Our starting design is a 120-residue nanobody, set against an anti-sigma factor antagonist from Gammaproteobacteria. Every structure here, and every gain, loss or tie, is a computed estimate rather than a measurement.

The target sequence: MRYEISQQGNSTVLQVNEERFDAKLAPQFREVLETLTPDLSPNVVLDISNVKFMDSSGLGAVMGVYKMLRDKKIAVANAQKPVQDLFKLTRMDRLIKTYTSVDEALATAV

The starting nanobody: QVQLVESGGGLVQAGGSLRLSCAASGFTSTVFRSAWFRRAPGKEREFVAYIRLASGSTEYTDSVKGRFTISRDHAKNTVSLQMNSLRPEDTAVYYCAKMSYMGSGPEWYWGQGTRVTVSA

Folding the sequences together gives this model.
Amino acid sequence: MRYEISQQGNSTVLQVNEERFDAKLAPQFREVLETLTPDLSPNVVLDISNVKFMDSSGLGAVMGVYKMLRDKKIAVANAQKPVQDLFKLTRMDRLIKTYTSVDEALATAV
Amino acid sequence: QVQLVESGGGLVQAGGSLRLSCAASGFTSTVFRSAWFRRAPGKEREFVAYIRLASGSTEYTDSVKGRFTISRDHAKNTVSLQMNSLRPEDTAVYYCAKMSYMGSGPEWYWGQGTRVTVSA
């Protein structure tokens, strides 16, 4: 999985640099987050601005990481319309806070 | 260019103490861990200690636990290793290292090392 990662204050920003978040990407995403877990800040922002498509495997991977990172606050930023609609349909947006931008997510995590 | 510069090495008698320091410059990506490794004559480089910069948590190899302390100074962007109760087997070249994540996983950057010699 292609990604970029940074820290700002008490937040880690993970940018997913893939267009499809599907069954092929899902296990790679889980593995990356498992590797990063010891070094994550208390707040984690998943920047999915490049993701054009997500299926149930992708959603399951995000939910799996949410559960794996029990002591962290996880948010999603920059979800495109199809992915936003999937989050609303499955009520994932009630469990994982969503933001229109990374800057908005970082401002709320103060 | 990334540069790591160790200081504080030298010759010390067994039971003595030394404090190693590491200064860093030239990083363009987030550093997630700072560490010390050592290489004894004729041996492979081995882990000594690290600190996770996000949490401040530390880990040590068993042979140095209770004797060595890794710490950081945020204001000076430096990492130090306090080495107490030194033993002849602690004789090695000590390397400062820092770790960033690249899209393919962890990547380590290394200093040139500072020599520590512990005489009986």

We number straight along each chain, without an antibody numbering scheme. The nanobody sits across two parts of the target: a strand running from Tyr3 to Gln7, and a helical stretch carrying Leu36, Pro38 and Asp39.

In the binder's CDR1 loop, Thr30 rests against target Gln7 and hydrogen-bonds to its backbone. Binder Phe32 spans strand and helix, touching Ile5, Gln7 and Asp39, while its neighbour Arg33 forms a salt bridge with that same aspartate. From CDR2, Arg52 leans on target Pro38. From CDR3, Tyr101 lies against target Leu36 and Asp39, hydrogen-bonding to the latter, and the backbone of Met102 hydrogen-bonds to target Tyr3.

## Candidate 1: A54V

The predicted outcome of A54V for engagement of the target is an improvement. In CDR2, alanine only grazes target Gln7, Asp39, Leu40 and Ser41, whereas valine settles against Gln7, Asp39 and Ser41. Its two extra methyl groups probably close a gap that alanine cannot reach across. This candidate becomes the current lead.

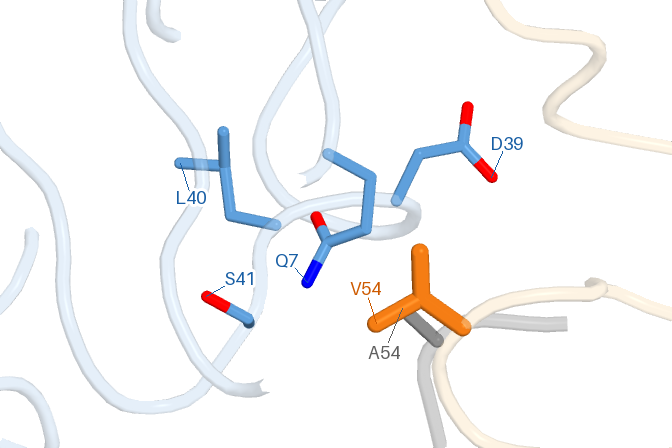
A54V beside target Gln7, Asp39, Leu40 and Ser41, with the old side chain gray, the new one orange and target residues blue. Here and below, any dashes link polar atoms that lie close in one sampled model; the text follows the consensus of the predictions, so the two can differ.

## Candidate 2: T30Q

Introducing T30Q into the binder decreases its predicted affinity. Like threonine, glutamine at this CDR1 position touches target Gln7 and hydrogen-bonds to its backbone, so the contacts don't explain the loss. A longer, more flexible side chain may simply cost more to hold in place. We keep Thr30.

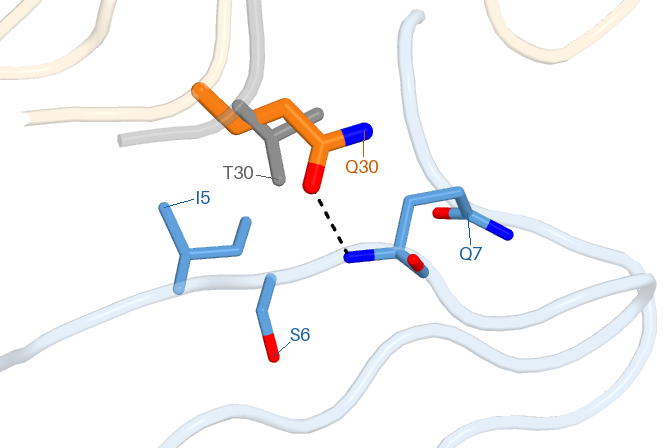
T30Q beside target Ile5, Ser6 and Gln7.

## Candidate 3: F32T

Computationally, the binder carrying F32T binds far less favorably than the current lead. There, the CDR1 phenylalanine lies across target Ile5, Ser6 and Asp39. With threonine, the complex cannot be placed reliably, so we have no new contacts to read. Presumably a small polar side chain cannot replace a ring bridging strand and helix. Phe32 stays.

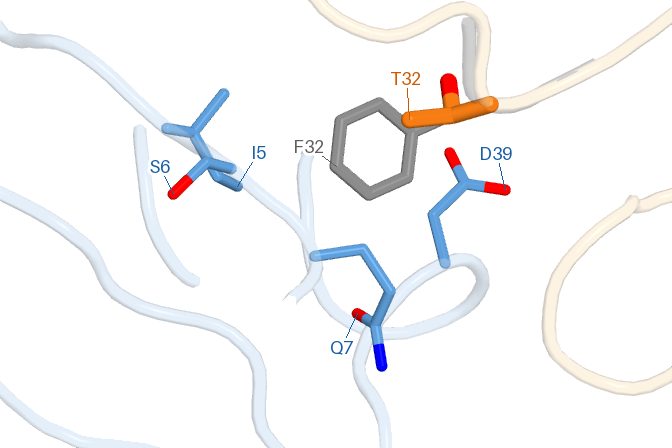
F32T, with the variant laid onto the earlier design's pose, near target Ile5, Ser6, Gln7 and Asp39.

## Candidate 4: G103S

For G103S, the modelled outcome is better engagement of the target. Glycine in CDR3 only brushes target Met1 and Tyr3, but serine hydrogen-bonds to the Tyr3 backbone. Next door, binder Met102 regains the backbone hydrogen bond to Tyr3 that we saw at the start. Together, these bonds plausibly fasten the loop to the strand. We carry G103S forward with A54V.

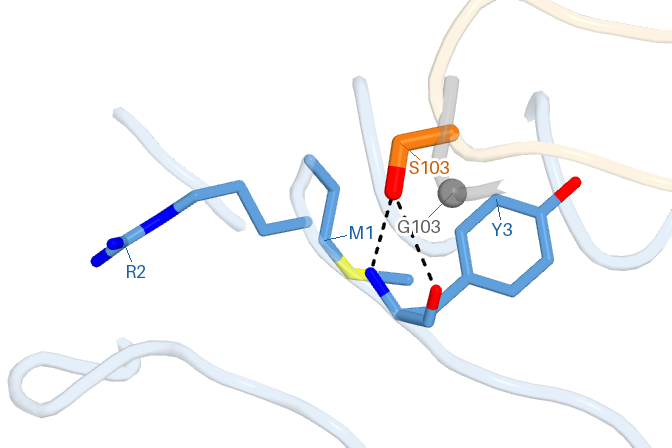
G103S with target Met1, Arg2 and Tyr3.

## Candidate 5: S100V

Introducing S100V increases the binder's predicted affinity. Neither serine nor valine makes a lasting contact with the target from this CDR3 position, so direct contacts offer no explanation. Valine is branched close to the backbone and may steady the loop's shape, though that is conjecture. The current lead now carries A54V+S100V+G103S.

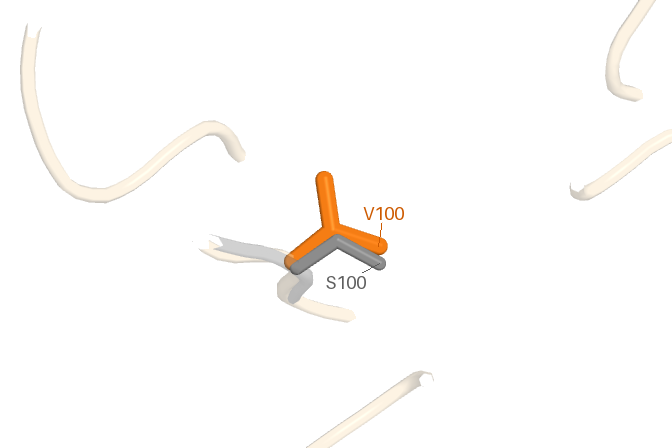
S100V, with no target residue close enough to be drawn.

## Candidate 6: S103I

In the calculations, the binder carrying S103I binds much more weakly than the current lead. Serine nestles against target Tyr3 and bonds to its backbone, while isoleucine merely skims Met1, Arg2 and Tyr3. It has no hydroxyl to offer, and its bulk probably prevents a close approach to the strand. We keep Ser103.

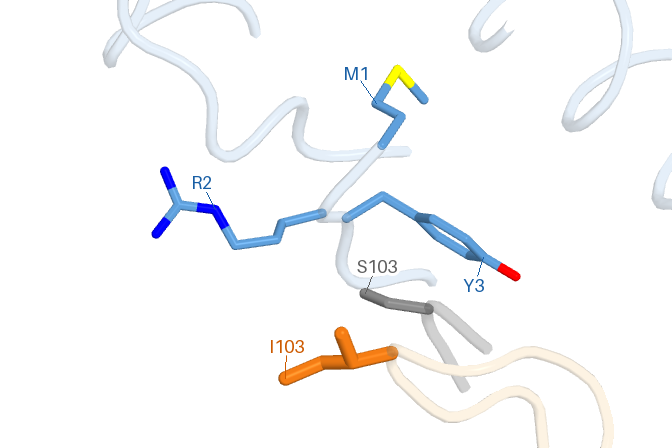
S103I near target Met1, Arg2 and Tyr3.

## Candidate 7: Y101H

The predicted outcome of Y101H is essentially no change in engagement. In CDR3, histidine keeps tyrosine's contact with target Leu36 and its hydrogen bond to Asp39. Packing against Asp39 drops away, as does a contact the current lead makes between binder Pro106 and target Thr35. A smaller polar ring apparently serves about as well, but without a gain, Tyr101 stays.

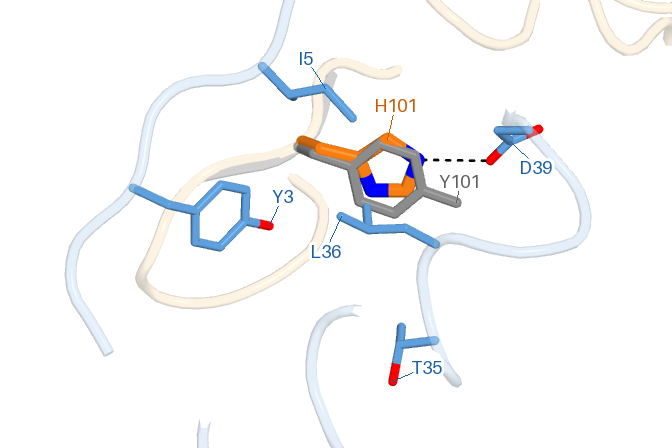
Y101H among target Tyr3, Ile5, Thr35, Leu36 and Asp39.

## Candidate 8: Y101F

Introducing Y101F leaves the predicted affinity about the same. Without its hydroxyl, the ring loses the hydrogen bond to target Asp39, yet still lies against Leu36 and Asp39 and now reaches Ile5. Binder Pro106 again leaves target Thr35. The hydrogen bond seems dispensable, or else the added nonpolar contact offsets it. The current lead keeps tyrosine.

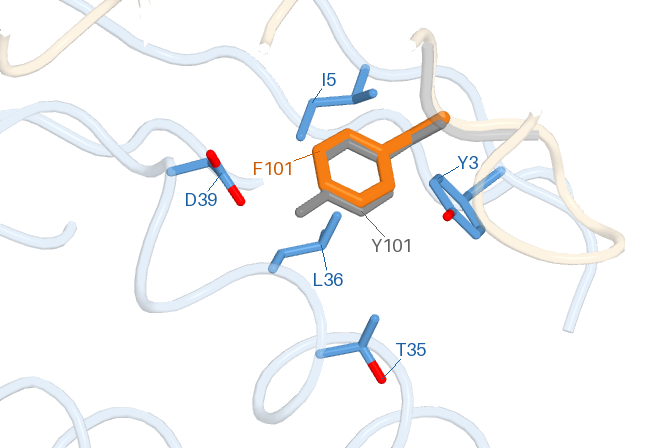
Y101F among target Tyr3, Ile5, Thr35, Leu36 and Asp39.

## Candidate 9: S103R

Computationally, the S103R binder compares very unfavorably with the current lead. Serine's close contact and hydrogen bond with target Tyr3 give way to glancing contact with Met1 and Tyr3, and binder Pro106 loses target Thr35. Arginine can donate hydrogen bonds, but it is probably too long to make one where serine does. We set it aside.

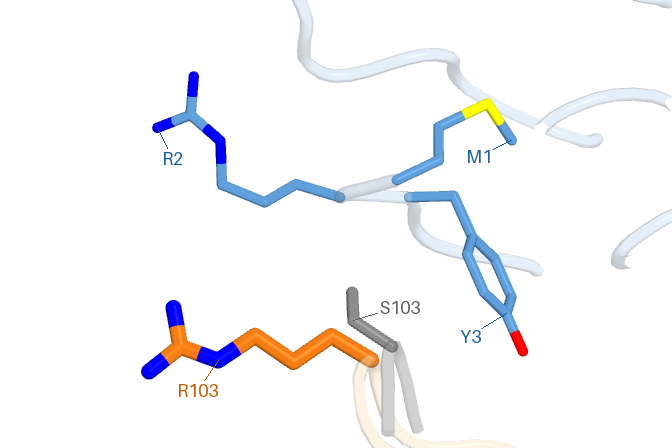
S103R beside target Met1, Arg2 and Tyr3.

## Candidate 10: T30K

The outcome of T30K is a large loss in predicted engagement. In the current lead, threonine touches target Ser6 and Gln7 and hydrogen-bonds to the Gln7 backbone. Lysine still touches Gln7, but loses the rest. Its charged tip, at the end of a long chain, seems poorly placed for a backbone so close by. Thr30 remains.

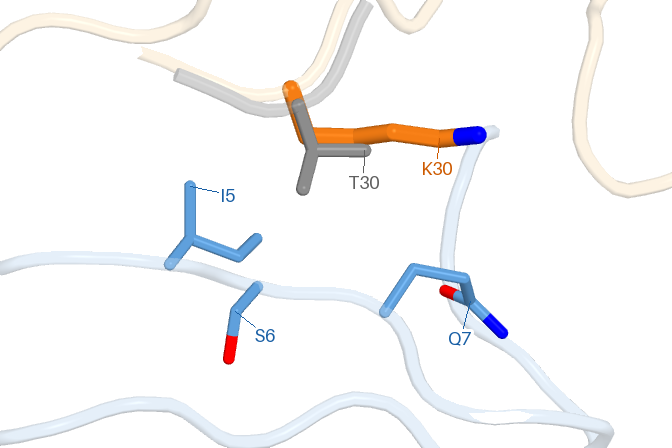
T30K alongside target Ile5, Ser6 and Gln7.

## Candidate 11: S103G

Introducing S103G, which restores the starting glycine, lowers the modelled affinity. The hydrogen bond to the target's Tyr3 backbone disappears, leaving faint contact with Met1 and Tyr3. Elsewhere in the binder, Met102 loses its bond to target Tyr3, Pro106 its contact with Thr35, and Arg52 the salt bridge it makes to Asp39 in the current lead. This suggests that serine helps seat more than its own position, and we keep it.

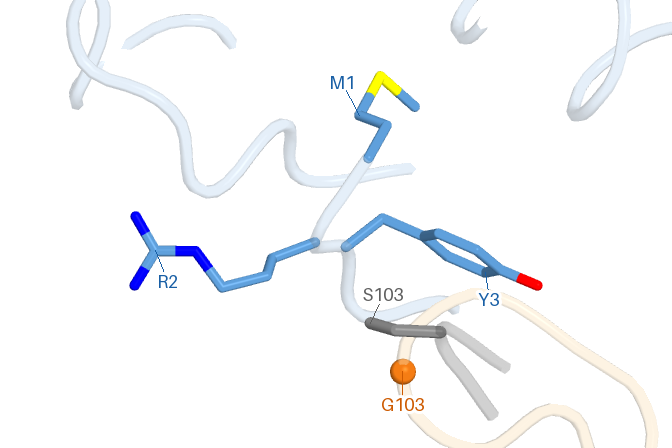
S103G with target Met1, Arg2 and Tyr3.

## Candidate 12: R33Y

The binder carrying R33Y is computed to bind far less favorably than the current lead. Tyrosine in CDR1 still touches target Asp39, but a hydrogen bond replaces arginine's salt bridge. Binder Arg52 loses its salt bridge too, and Pro106 leaves target Thr35. New contacts from binder Leu53 to target Gln7 and binder Val54 to Asp39 don't compensate. The likely cost is leaving the aspartate without its positive partners, so Arg33 stays.

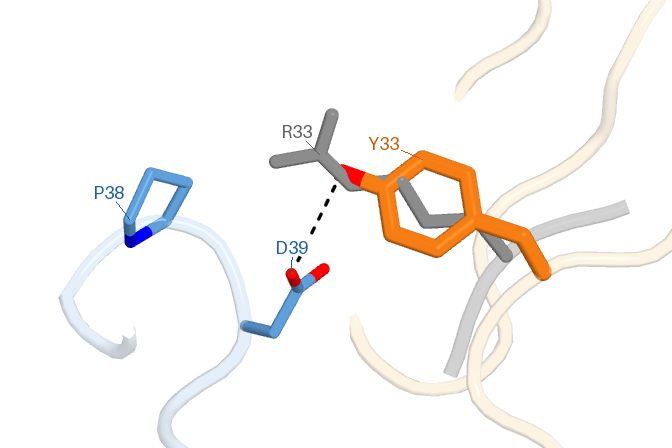
R33Y next to target Pro38 and Asp39.

## Candidate 13: V54A

For V54A, the predicted outcome is a loss of engagement. Valine rests against target Gln7 and Ser41, while the restored alanine scarcely reaches them. Binder Phe32 picks up target Gln7, and binder Pro106 lets go of Thr35. This mirrors our first candidate, supporting the idea that valine fills useful space. We retain Val54.

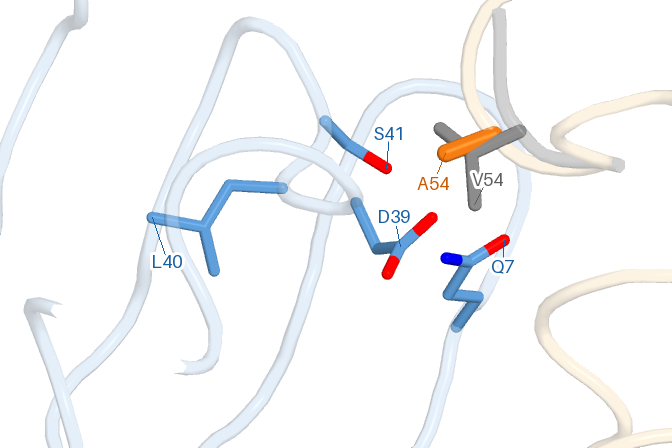
V54A near target Gln7, Asp39, Leu40 and Ser41.

## Candidate 14: T30V

Introducing T30V decreases the binder's expected affinity. This is a fairly clean comparison, because valine has nearly threonine's shape, with a methyl in place of the hydroxyl. It keeps the contacts with target Ser6 and Gln7, and binder Phe32 also gains Gln7, but the hydrogen bond to the Gln7 backbone is gone. That points to the hydroxyl as useful, and threonine stays.

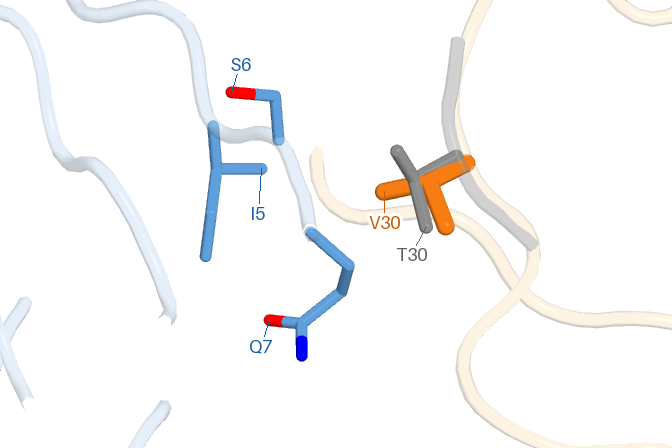
T30V beside target Ile5, Ser6 and Gln7.

## Candidate 15: Y101R

Computationally, the binder carrying Y101R binds less well than the current lead. Arginine still touches target Leu36, and exchanges tyrosine's packing and hydrogen bond at Asp39 for a salt bridge. But binder Arg52 loses its own bridge to Asp39, and Pro106 loses target Thr35. Another arginine may just compete for the same carboxylate, at the price of the ring. We keep Tyr101.

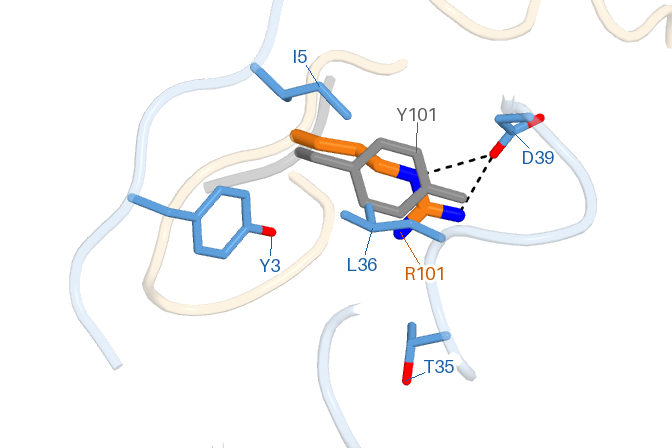
Y101R among target Tyr3, Ile5, Thr35, Leu36 and Asp39.

## Candidate 16: Y101M

The modelled outcome of Y101M is a large loss of engagement. Methionine reaches target Leu36 but keeps neither of tyrosine's interactions with Asp39. Binder Pro106 also leaves target Thr35, though that happens with histidine and phenylalanine at no evident cost. More likely, methionine suffers from offering neither a flat ring nor any hold on Asp39. The current lead stands.

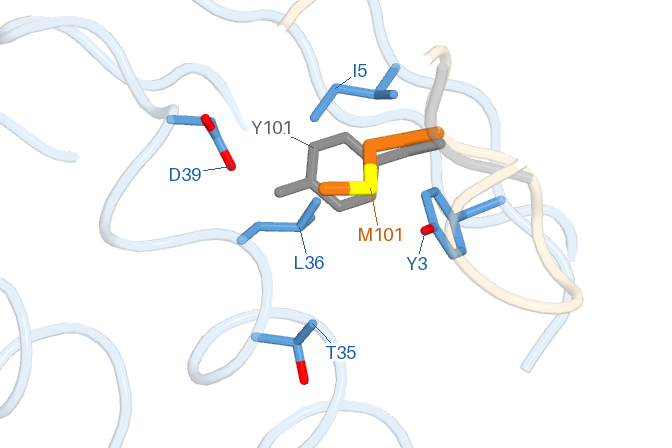
Y101M with target Tyr3, Ile5, Thr35, Leu36 and Asp39.

## Candidate 17: T30Y

Introducing T30Y reduces the predicted affinity. Tyrosine leans on target Gln7, but gives up threonine's contact with Ser6 and its bond to the Gln7 backbone. So having a hydroxyl seems insufficient: at the far end of a ring, it probably overshoots its partner. We stay with Thr30.

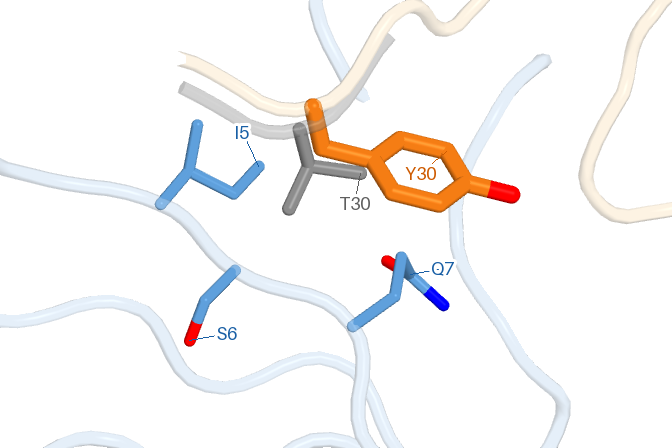
T30Y alongside target Ile5, Ser6 and Gln7.

## Candidate 18: M102G

In the calculations, the M102G binder compares unfavorably with the current lead. Methionine bonds to target Tyr3 through its backbone, which glycine could do in principle, yet glycine hardly meets Tyr3. Binder Ser103 loses its bond to Tyr3 as well, and Pro106 leaves target Thr35. Glycine's flexibility may loosen this whole stretch of CDR3. Met102 stays.

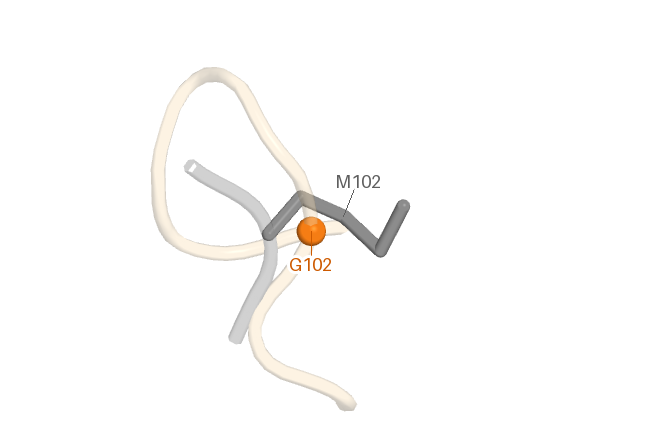
M102G, with no target residue near enough to be drawn.

## Candidate 19: R52E

The predicted outcome of R52E for engagement is a large loss. In the current lead, this CDR2 arginine forms a salt bridge with target Asp39. With glutamate, no trustworthy arrangement of the complex emerges, so we can only infer the cause: reversing the charge would turn attraction into repulsion. We keep Arg52.

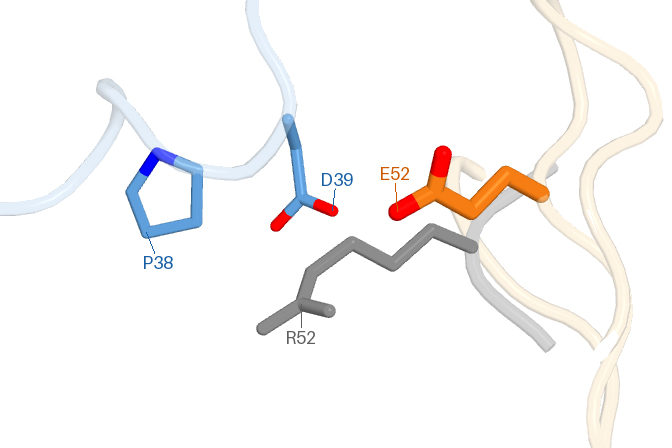
R52E next to target Pro38 and Asp39.

## What the target asks of a binder

The best design overall is candidate 5, carrying A54V+S100V+G103S. It is predicted to bind far better than the start, and its interface is modelled with confidence.

Its sequence: QVQLVESGGGLVQAGGSLRLSCAASGFTSTVFRSAWFRRAPGKEREFVAYIRLVSGSTEYTDSVKGRFTISRDHAKNTVSLQMNSLRPEDTAVYYCAKMVYMSSGPEWYWGQGTRVTVSA

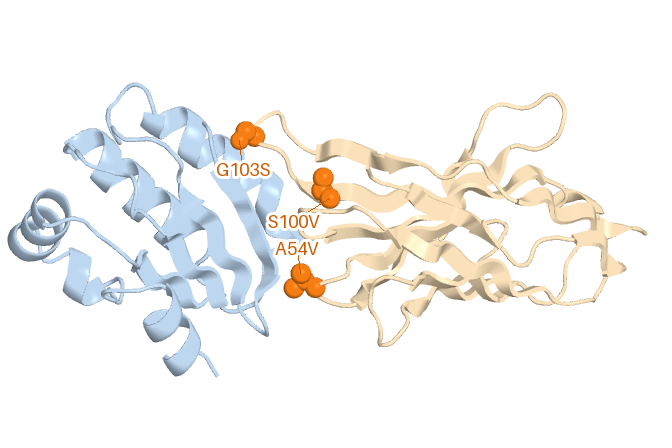
The whole final complex, with the target pale blue, the binder pale orange and the side chains that differ from the start as orange spheres.

At the target's helix, the predictions favor positive charge around Asp39, supplied by binder Arg33 and Arg52. They also favor aromatic rings: binder Phe32 spanning target Ile5, Ser6 and Asp39, and a ring at binder position 101 against target Leu36, where tyrosine, histidine and phenylalanine do about equally well.

Along the strand, they favor short hydroxyl side chains that can bond to the target's backbone, with binder Thr30 at Gln7 and binder Ser103 at Tyr3, supported by the backbone of neighbouring Met102. Valine is preferred over alanine at binder position 54, where it reaches target Gln7 and Ser41, and over serine at 100, where the benefit appears indirect.

As for what to avoid in the binder, the predictions argue against long or purely nonpolar side chains at 30 and 103, glycine at 102 or 103, giving up the ring at 32 or 101, and removing or reversing the positive charges at 33 and 52 that meet target Asp39.